User: An isoleucine on a strand of the target lies under several of this nanobody's side chains at once. The target is GrlR, a T3SS negative regulator from an unclassified Candidatus Kentron.

Target sequence: MSNILNGLWTVAFETTMDRYGRGVVVIDNDRVLGGDAGYYYSGTCHITENKLDIDLMIIRYSPNDISVFGNLDHFQLKINGQFDEREFTAIGNIPDIPEISDMGIIIRGTKKEDLA

Starting nanobody: DVQLVESGGGSVQAGGSLRLSCAASGKTDSIWAMGWFRQAPGKEREGVAAGFTNVGLTYYADSVKGRFTVSLDNAENTVYLQMNSLKPEDTALYYCAAATSLSFRLLIVSAYDYWGQGTQVTVSS

How do they meet?

Expert: Every structure and binding effect here is computed, not measured. Numbering runs sequentially along each chain. That isoleucine is target I91, touched by binder F52 and V55 in CDR2 and L102 in CDR3. Binder W32 in CDR1 rests on target G81, Q82 and T89, binder L57 on target N93 and D102, and binder F104 across target E14 to T16 and G104 to I106.

User: Do F52W, N54A and Y59Q make a better or a worse binder?

Expert: A much worse one, by prediction. Binder F52 rests on target I91, while binder N54 and Y59 only graze the target. The variant has no reliable pose, so contacts cannot explain the loss. The start remains the running best.

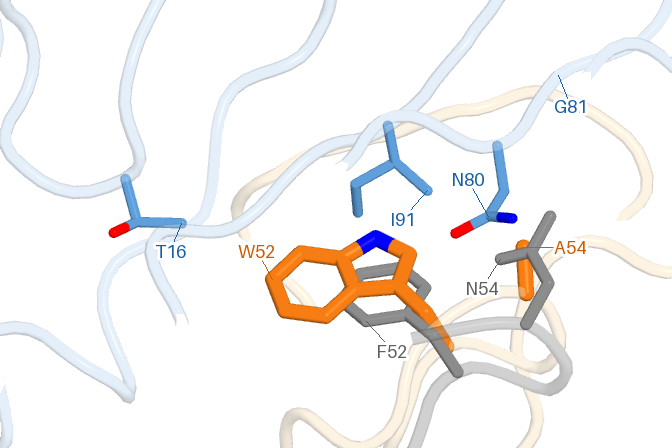
N54A and F52W near target T16, N80, G81 and I91, with old side chains gray, new ones orange and target residues blue. Dashes in these pictures mark polar contacts in a single prediction; some don't hold up in repeat predictions, and the text doesn't count them.

User: Do N54A, V55N and F104L favour binding or disfavour it?

Expert: They are predicted to favour it, and all become part of the running best. Binder N55 keeps valine's contact with target I91, and A54 stays peripheral. Binder L104 covers the same patch as phenylalanine, so an aromatic ring seems unnecessary there. Binder Y59 gains a hydrogen bond to the backbone of target D102, which may help, though no replacement can be credited alone.

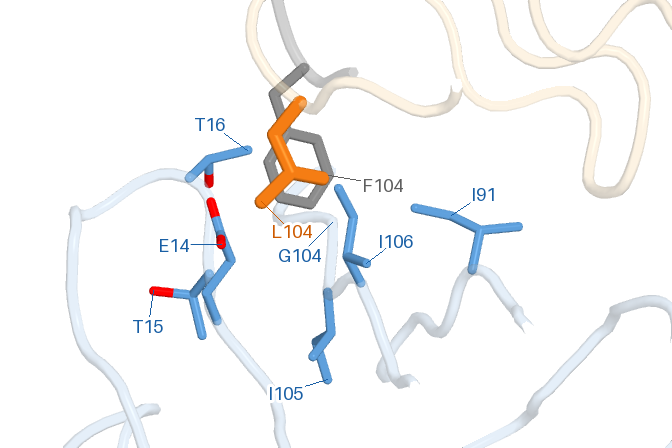
F104L beside target E14 to T16 and G104 to I106.

User: Briefly: A54D, L57K and L102D, and binding?

Expert: Severely impaired, the prediction says, with no dependable pose. All three add charge. Binder L102 lies against target T89 and I106, where an aspartate would plausibly shed water without finding a partner.

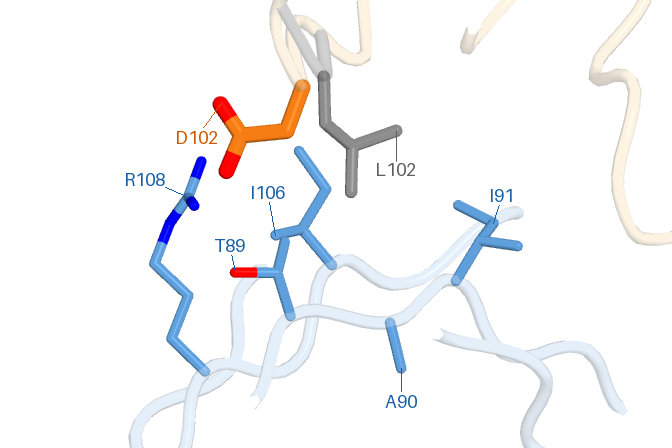
L102D, laid onto the earlier design's pose, near target T89, I91, I106 and R108.

User: Is the binder better or worse with L57I, L102E and S103D?

Expert: Far worse, as modelled, and it finds no clear placement. Isoleucine keeps binder position 57 hydrophobic, but two acids arrive in CDR3 beside target I106. That largely nonpolar surface may suit them poorly.

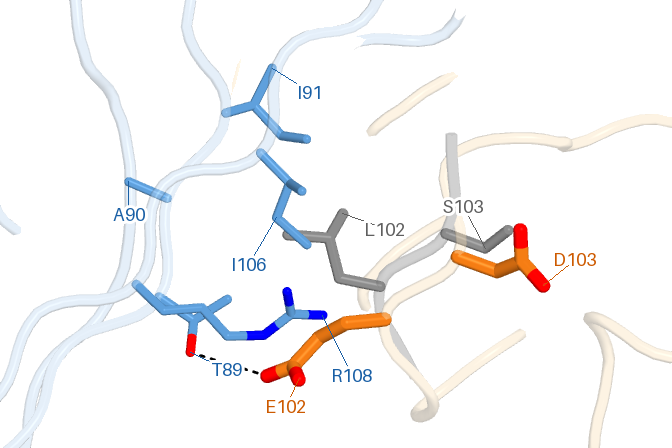
L102E and S103D near target T89, I91, I106 and R108.

User: Do D29E, L57T and L104Q favour binding?

Expert: They strongly disfavour it in the prediction, leaving the pose uncertain. Binder D29 only brushes target K51 and Q82, whereas both leucines are well seated. Making them polar probably sacrifices hydrophobic contact.

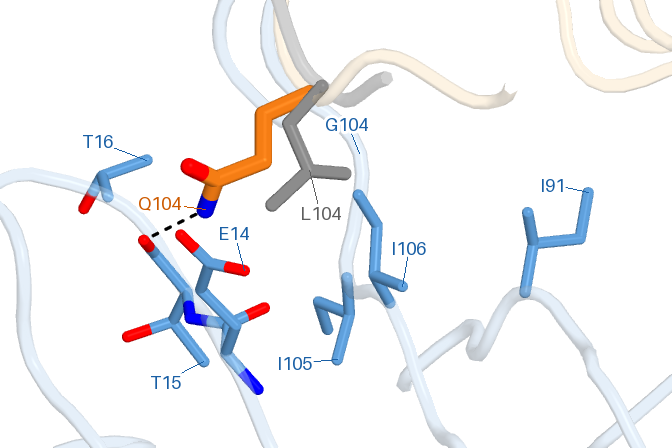
L104Q beside target E14 to T16, I105 and I106.

User: Briefly: L57N with S103V?

Expert: Predicted binding falls sharply, and no trustworthy pose remains. Binder L57 leans on target N93 and D102, while S103 just reaches target I106. Asparagine may lack leucine's useful nonpolar surface, but the valine could also be responsible.

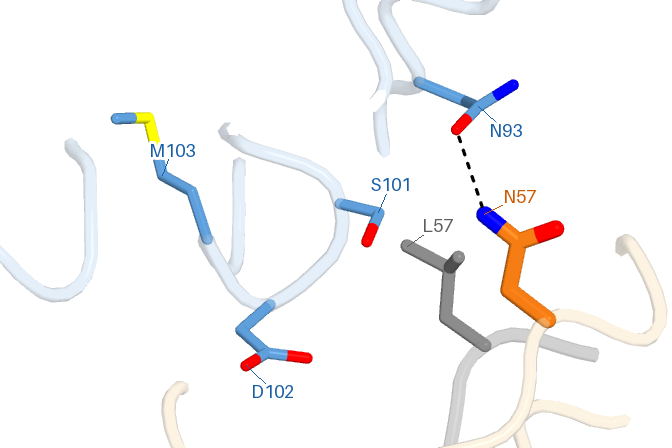
L57N near target N93, S101, D102 and M103.

User: Better or worse with A33S and S103T?

Expert: Better, by prediction, and both join the running best. Binder position 33 has no lasting target contact either way, and T103 skims target I106 as serine does. Binder L104 even loses target I105, so the contacts do not explain the gain.

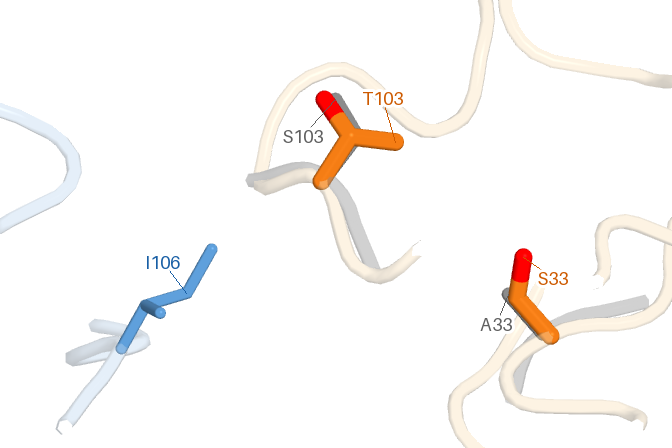
S103T and A33S, shown with target I106.

User: Do W32L, N55S and L57F favour or disfavour binding?

Expert: They are expected to disfavour it heavily, with no settled pose. Binder W32 covers target Q82 and T89, and N55 touches target I91. Both shrink, which may cost contact, while the ring at binder position 57 may fit poorly against target N93 and D102.

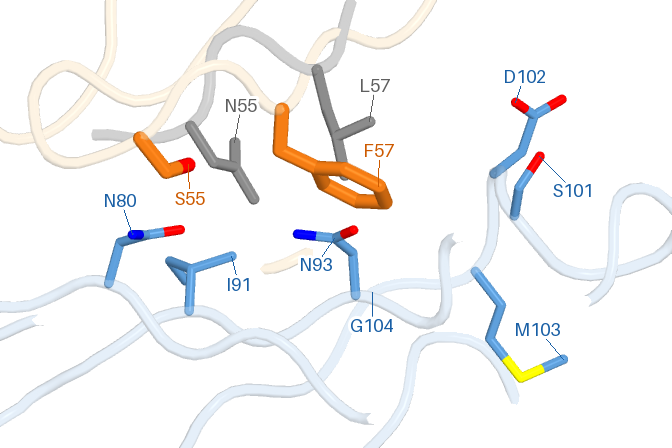
L57F and N55S near target N80, I91, N93 and D102.

User: Briefly: F52W, L57I and Y59Q?

Expert: They improve predicted binding and enter the running best. Binder W52 keeps target I91, and its larger ring also reaches target G104. Binder I57 retains leucine's partners, and Q59 keeps the hydrogen bond to the backbone of target D102. Elsewhere, binder A54 settles on target N80, L102 trades target T89 for I91, and L104 regains target I105.

Closer packing is a plausible cause. All three replacements also appear in earlier losing rounds, so their value seems to depend on the accompanying residues.

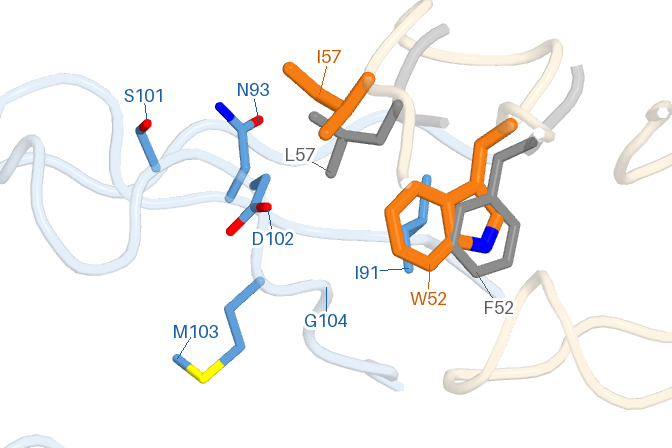
L57I and F52W beside target I91, N93, D102 and G104.

User: Do A54K and N55T make a better or a worse binder?

Expert: A far worse one, as computed, without a credible pose. Binder A54 and N55 both sit against target N80. A long lysine may crowd that spot, and branched threonine may not reproduce asparagine's fit on target I91.

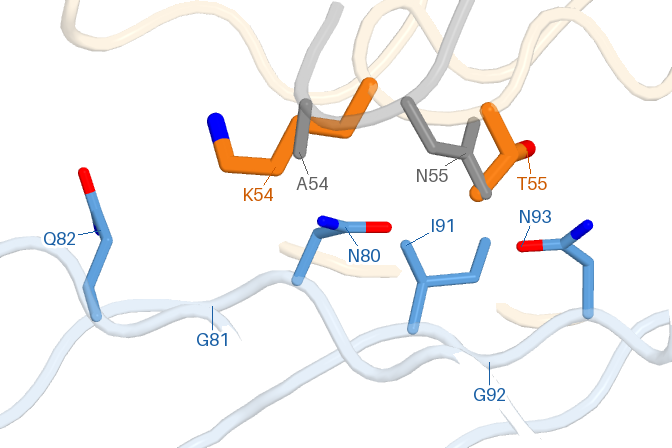
N55T and A54K near target N80, G81, I91 and N93.

User: Do W52F, N55P and L104I favour binding?

Expert: They strongly disfavour predicted binding. Binder F52 and I104 both lose target G104, and P55 trades target N80 for N93. Binder W32 gains target I91, but Q59 loses its hydrogen bond. Glycine has no side chain, so reaching target G104 may take the right size and branching.

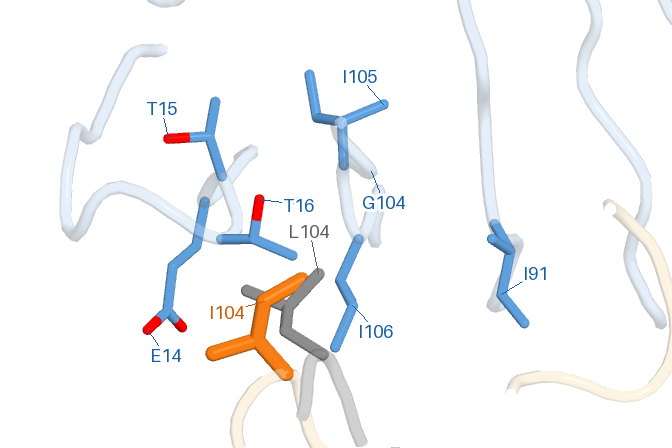
L104I beside target E14 to T16 and G104 to I106.

User: Briefly: W52L with L104K?

Expert: Modelled binding is badly impaired, and the pose is unresolved. Leucine at binder position 52 offers less surface to target I91 and G104. Lysine at binder position 104 could in principle pair with target E14, but it also brings charge to target I105 and I106.

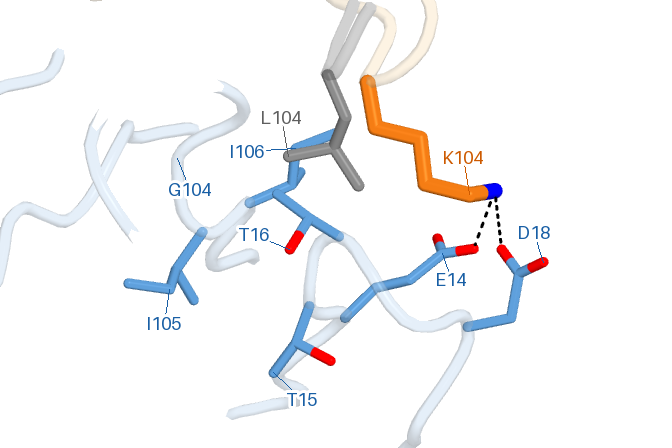
L104K near target E14, T16, D18 and I106.

User: Better or worse with I57A and L102I?

Expert: Worse, the prediction says. Binder A57 loses target N93 and D102 and merely grazes target S101, suggesting it is too short. Binder I102 keeps target I91 and I106 but swaps A90 for T89. A new hydrogen bond from binder R105 to the backbone of target T16 apparently does not compensate.

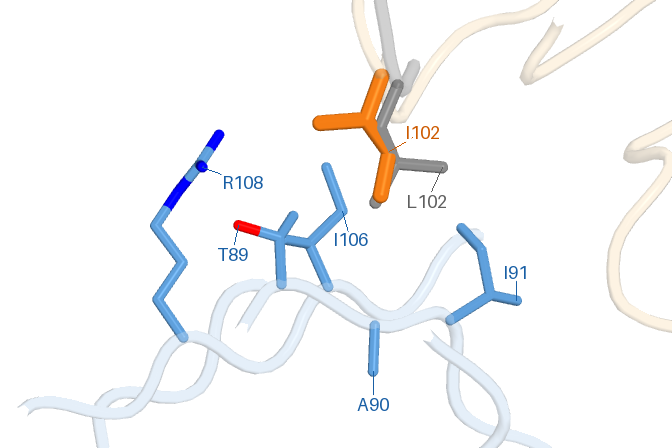
L102I among target T89, A90, I91 and I106.

User: Do W32N, A54H and R105Y favour or disfavour binding?

Expert: They are computed to disfavour it greatly. Binder N32 hydrogen-bonds to target Q82, H54 to target N80, and D29 through its backbone to target K51, while Y105 rests on target T16.

However, tryptophan's broad contact disappears, binder N55 leaves target I91, and Q59 loses its hydrogen bond. Binder L102 moves from target I106 toward Q82 and T89. Polar gains at the rim seem a poor trade for central packing.

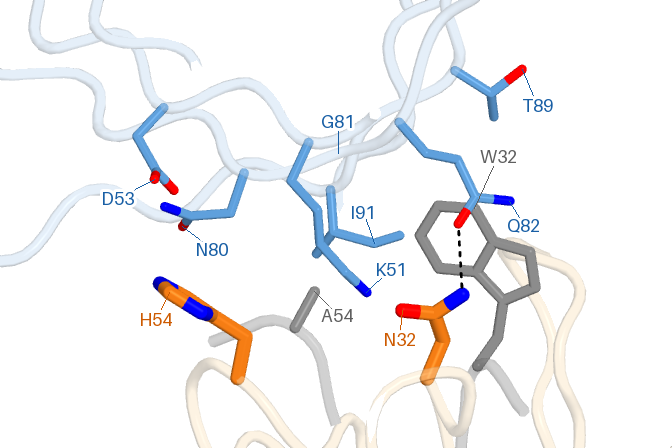
W32N and A54H near target K51, N80, Q82 and T89.

User: Briefly: L102F with L104K?

Expert: Predicted binding drops steeply, with no convincing pose. Phenylalanine may be too bulky where binder L102 meets target A90, I91 and I106. L104K is common to this loss and an earlier one, which makes it suspect, though it never appears alone.

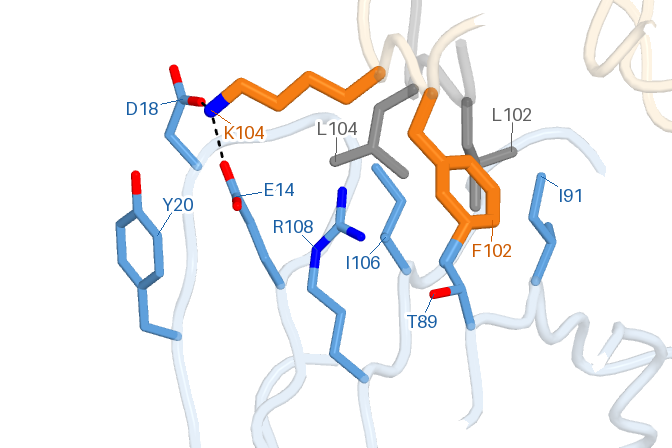
L104K and L102F near target E14, D18, I91 and I106.

User: Is the binder better or worse with N55T and L102Q?

Expert: Much worse, by prediction, and its placement is unclear. Glutamine puts a polar amide where binder L102 touches target I91 and I106. Even uncharged polarity may be unwelcome there, although N55T could account for the loss too.

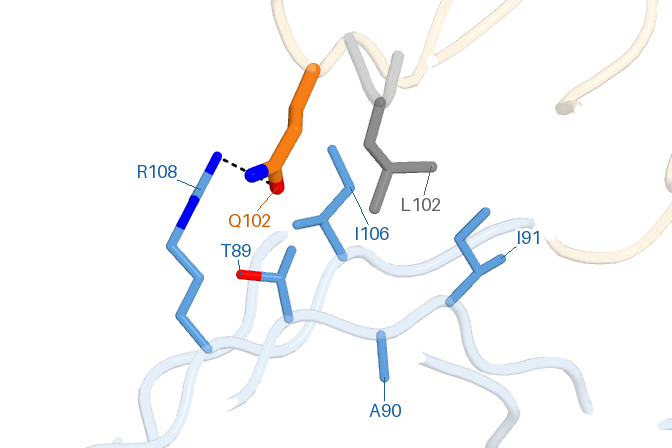
L102Q near target T89, A90, I91 and I106.

User: Do L102M and L104F favour binding?

Expert: They are predicted to disfavour it strongly, and no firm pose emerges. Both leucines flank target I106 and both replacements stay hydrophobic, so shape probably matters too. The starting binder accommodates F104, so the cause may be methionine or the changed surroundings.

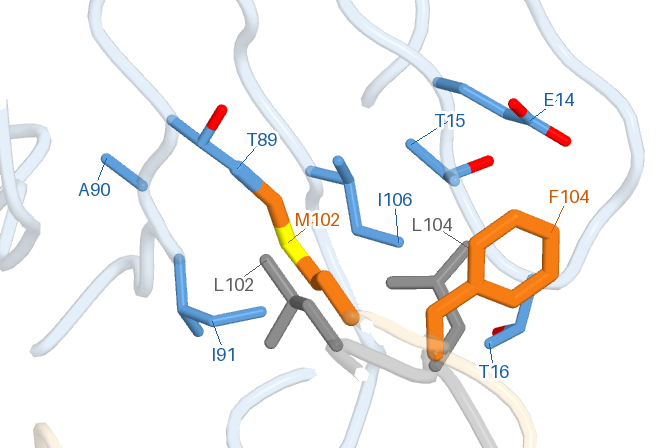
L104F and L102M near target E14 to T16, I91 and I106.

User: Briefly: N55K, Q59Y and L102V?

Expert: They greatly impair predicted binding. Binder K55 hydrogen-bonds to target N80, N93 and the backbone of K78. Binder Y59 bonds to the backbones of target D102 and G104, and W32 gains target I91. Yet the shorter binder V102 loses target A90 and I91, touching T89 and I106. That gap may outweigh the new bonds, which also carry a cost in displaced water.

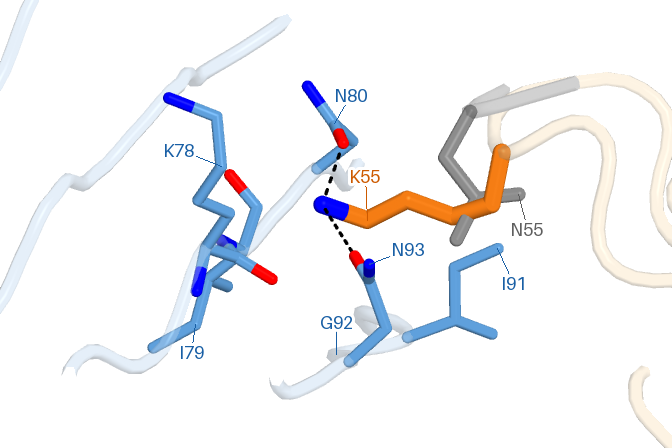
N55K near target K78, N80, I91 and N93.

User: Which design is best overall?

Expert: The one from round nine, carrying A33S, F52W, N54A, V55N, L57I, Y59Q, S103T and F104L. It is predicted to bind far better than the start, with a confidently modelled interface.

Its sequence: DVQLVESGGGSVQAGGSLRLSCAASGKTDSIWSMGWFRQAPGKEREGVAAGWTANGITQYADSVKGRFTVSLDNAENTVYLQMNSLKPEDTALYYCAAATSLTLRLLIVSAYDYWGQGTQVTVSS

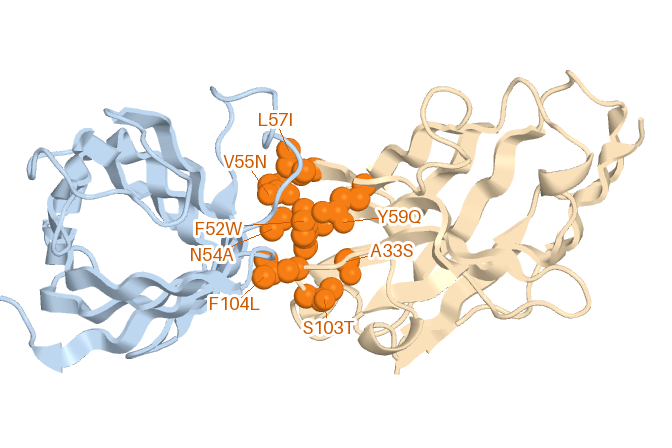
The final complex, target pale blue and binder pale orange, with side chains that differ from the start as orange spheres.

User: What does this target want from a binder?

Expert: The predictions favour well-fitted hydrophobic cover around target I91 and I106. That means leucine at binder position 102, where every replacement comes in a losing round, and leucine at binder 104, spanning target E14 to T16 and G104 to I106. Tryptophan suits binder 32, over target G81, Q82 and T89, and binder 52, over target I91 and G104.

In the rest of CDR2, they favour small alanine at 54 against target N80, asparagine at 55 against target N80 and I91, and isoleucine or leucine at 57 against target N93 and D102. Glutamine or tyrosine at binder 59 can hydrogen-bond to the backbone of target D102.

Since the replacements come in groups, these preferences are inferences. They argue against charged or polar side chains at binder 57, 102 and 104, bulk at 54, smaller side chains in place of the tryptophans, and extra hydrogen bonds gained at the expense of central packing.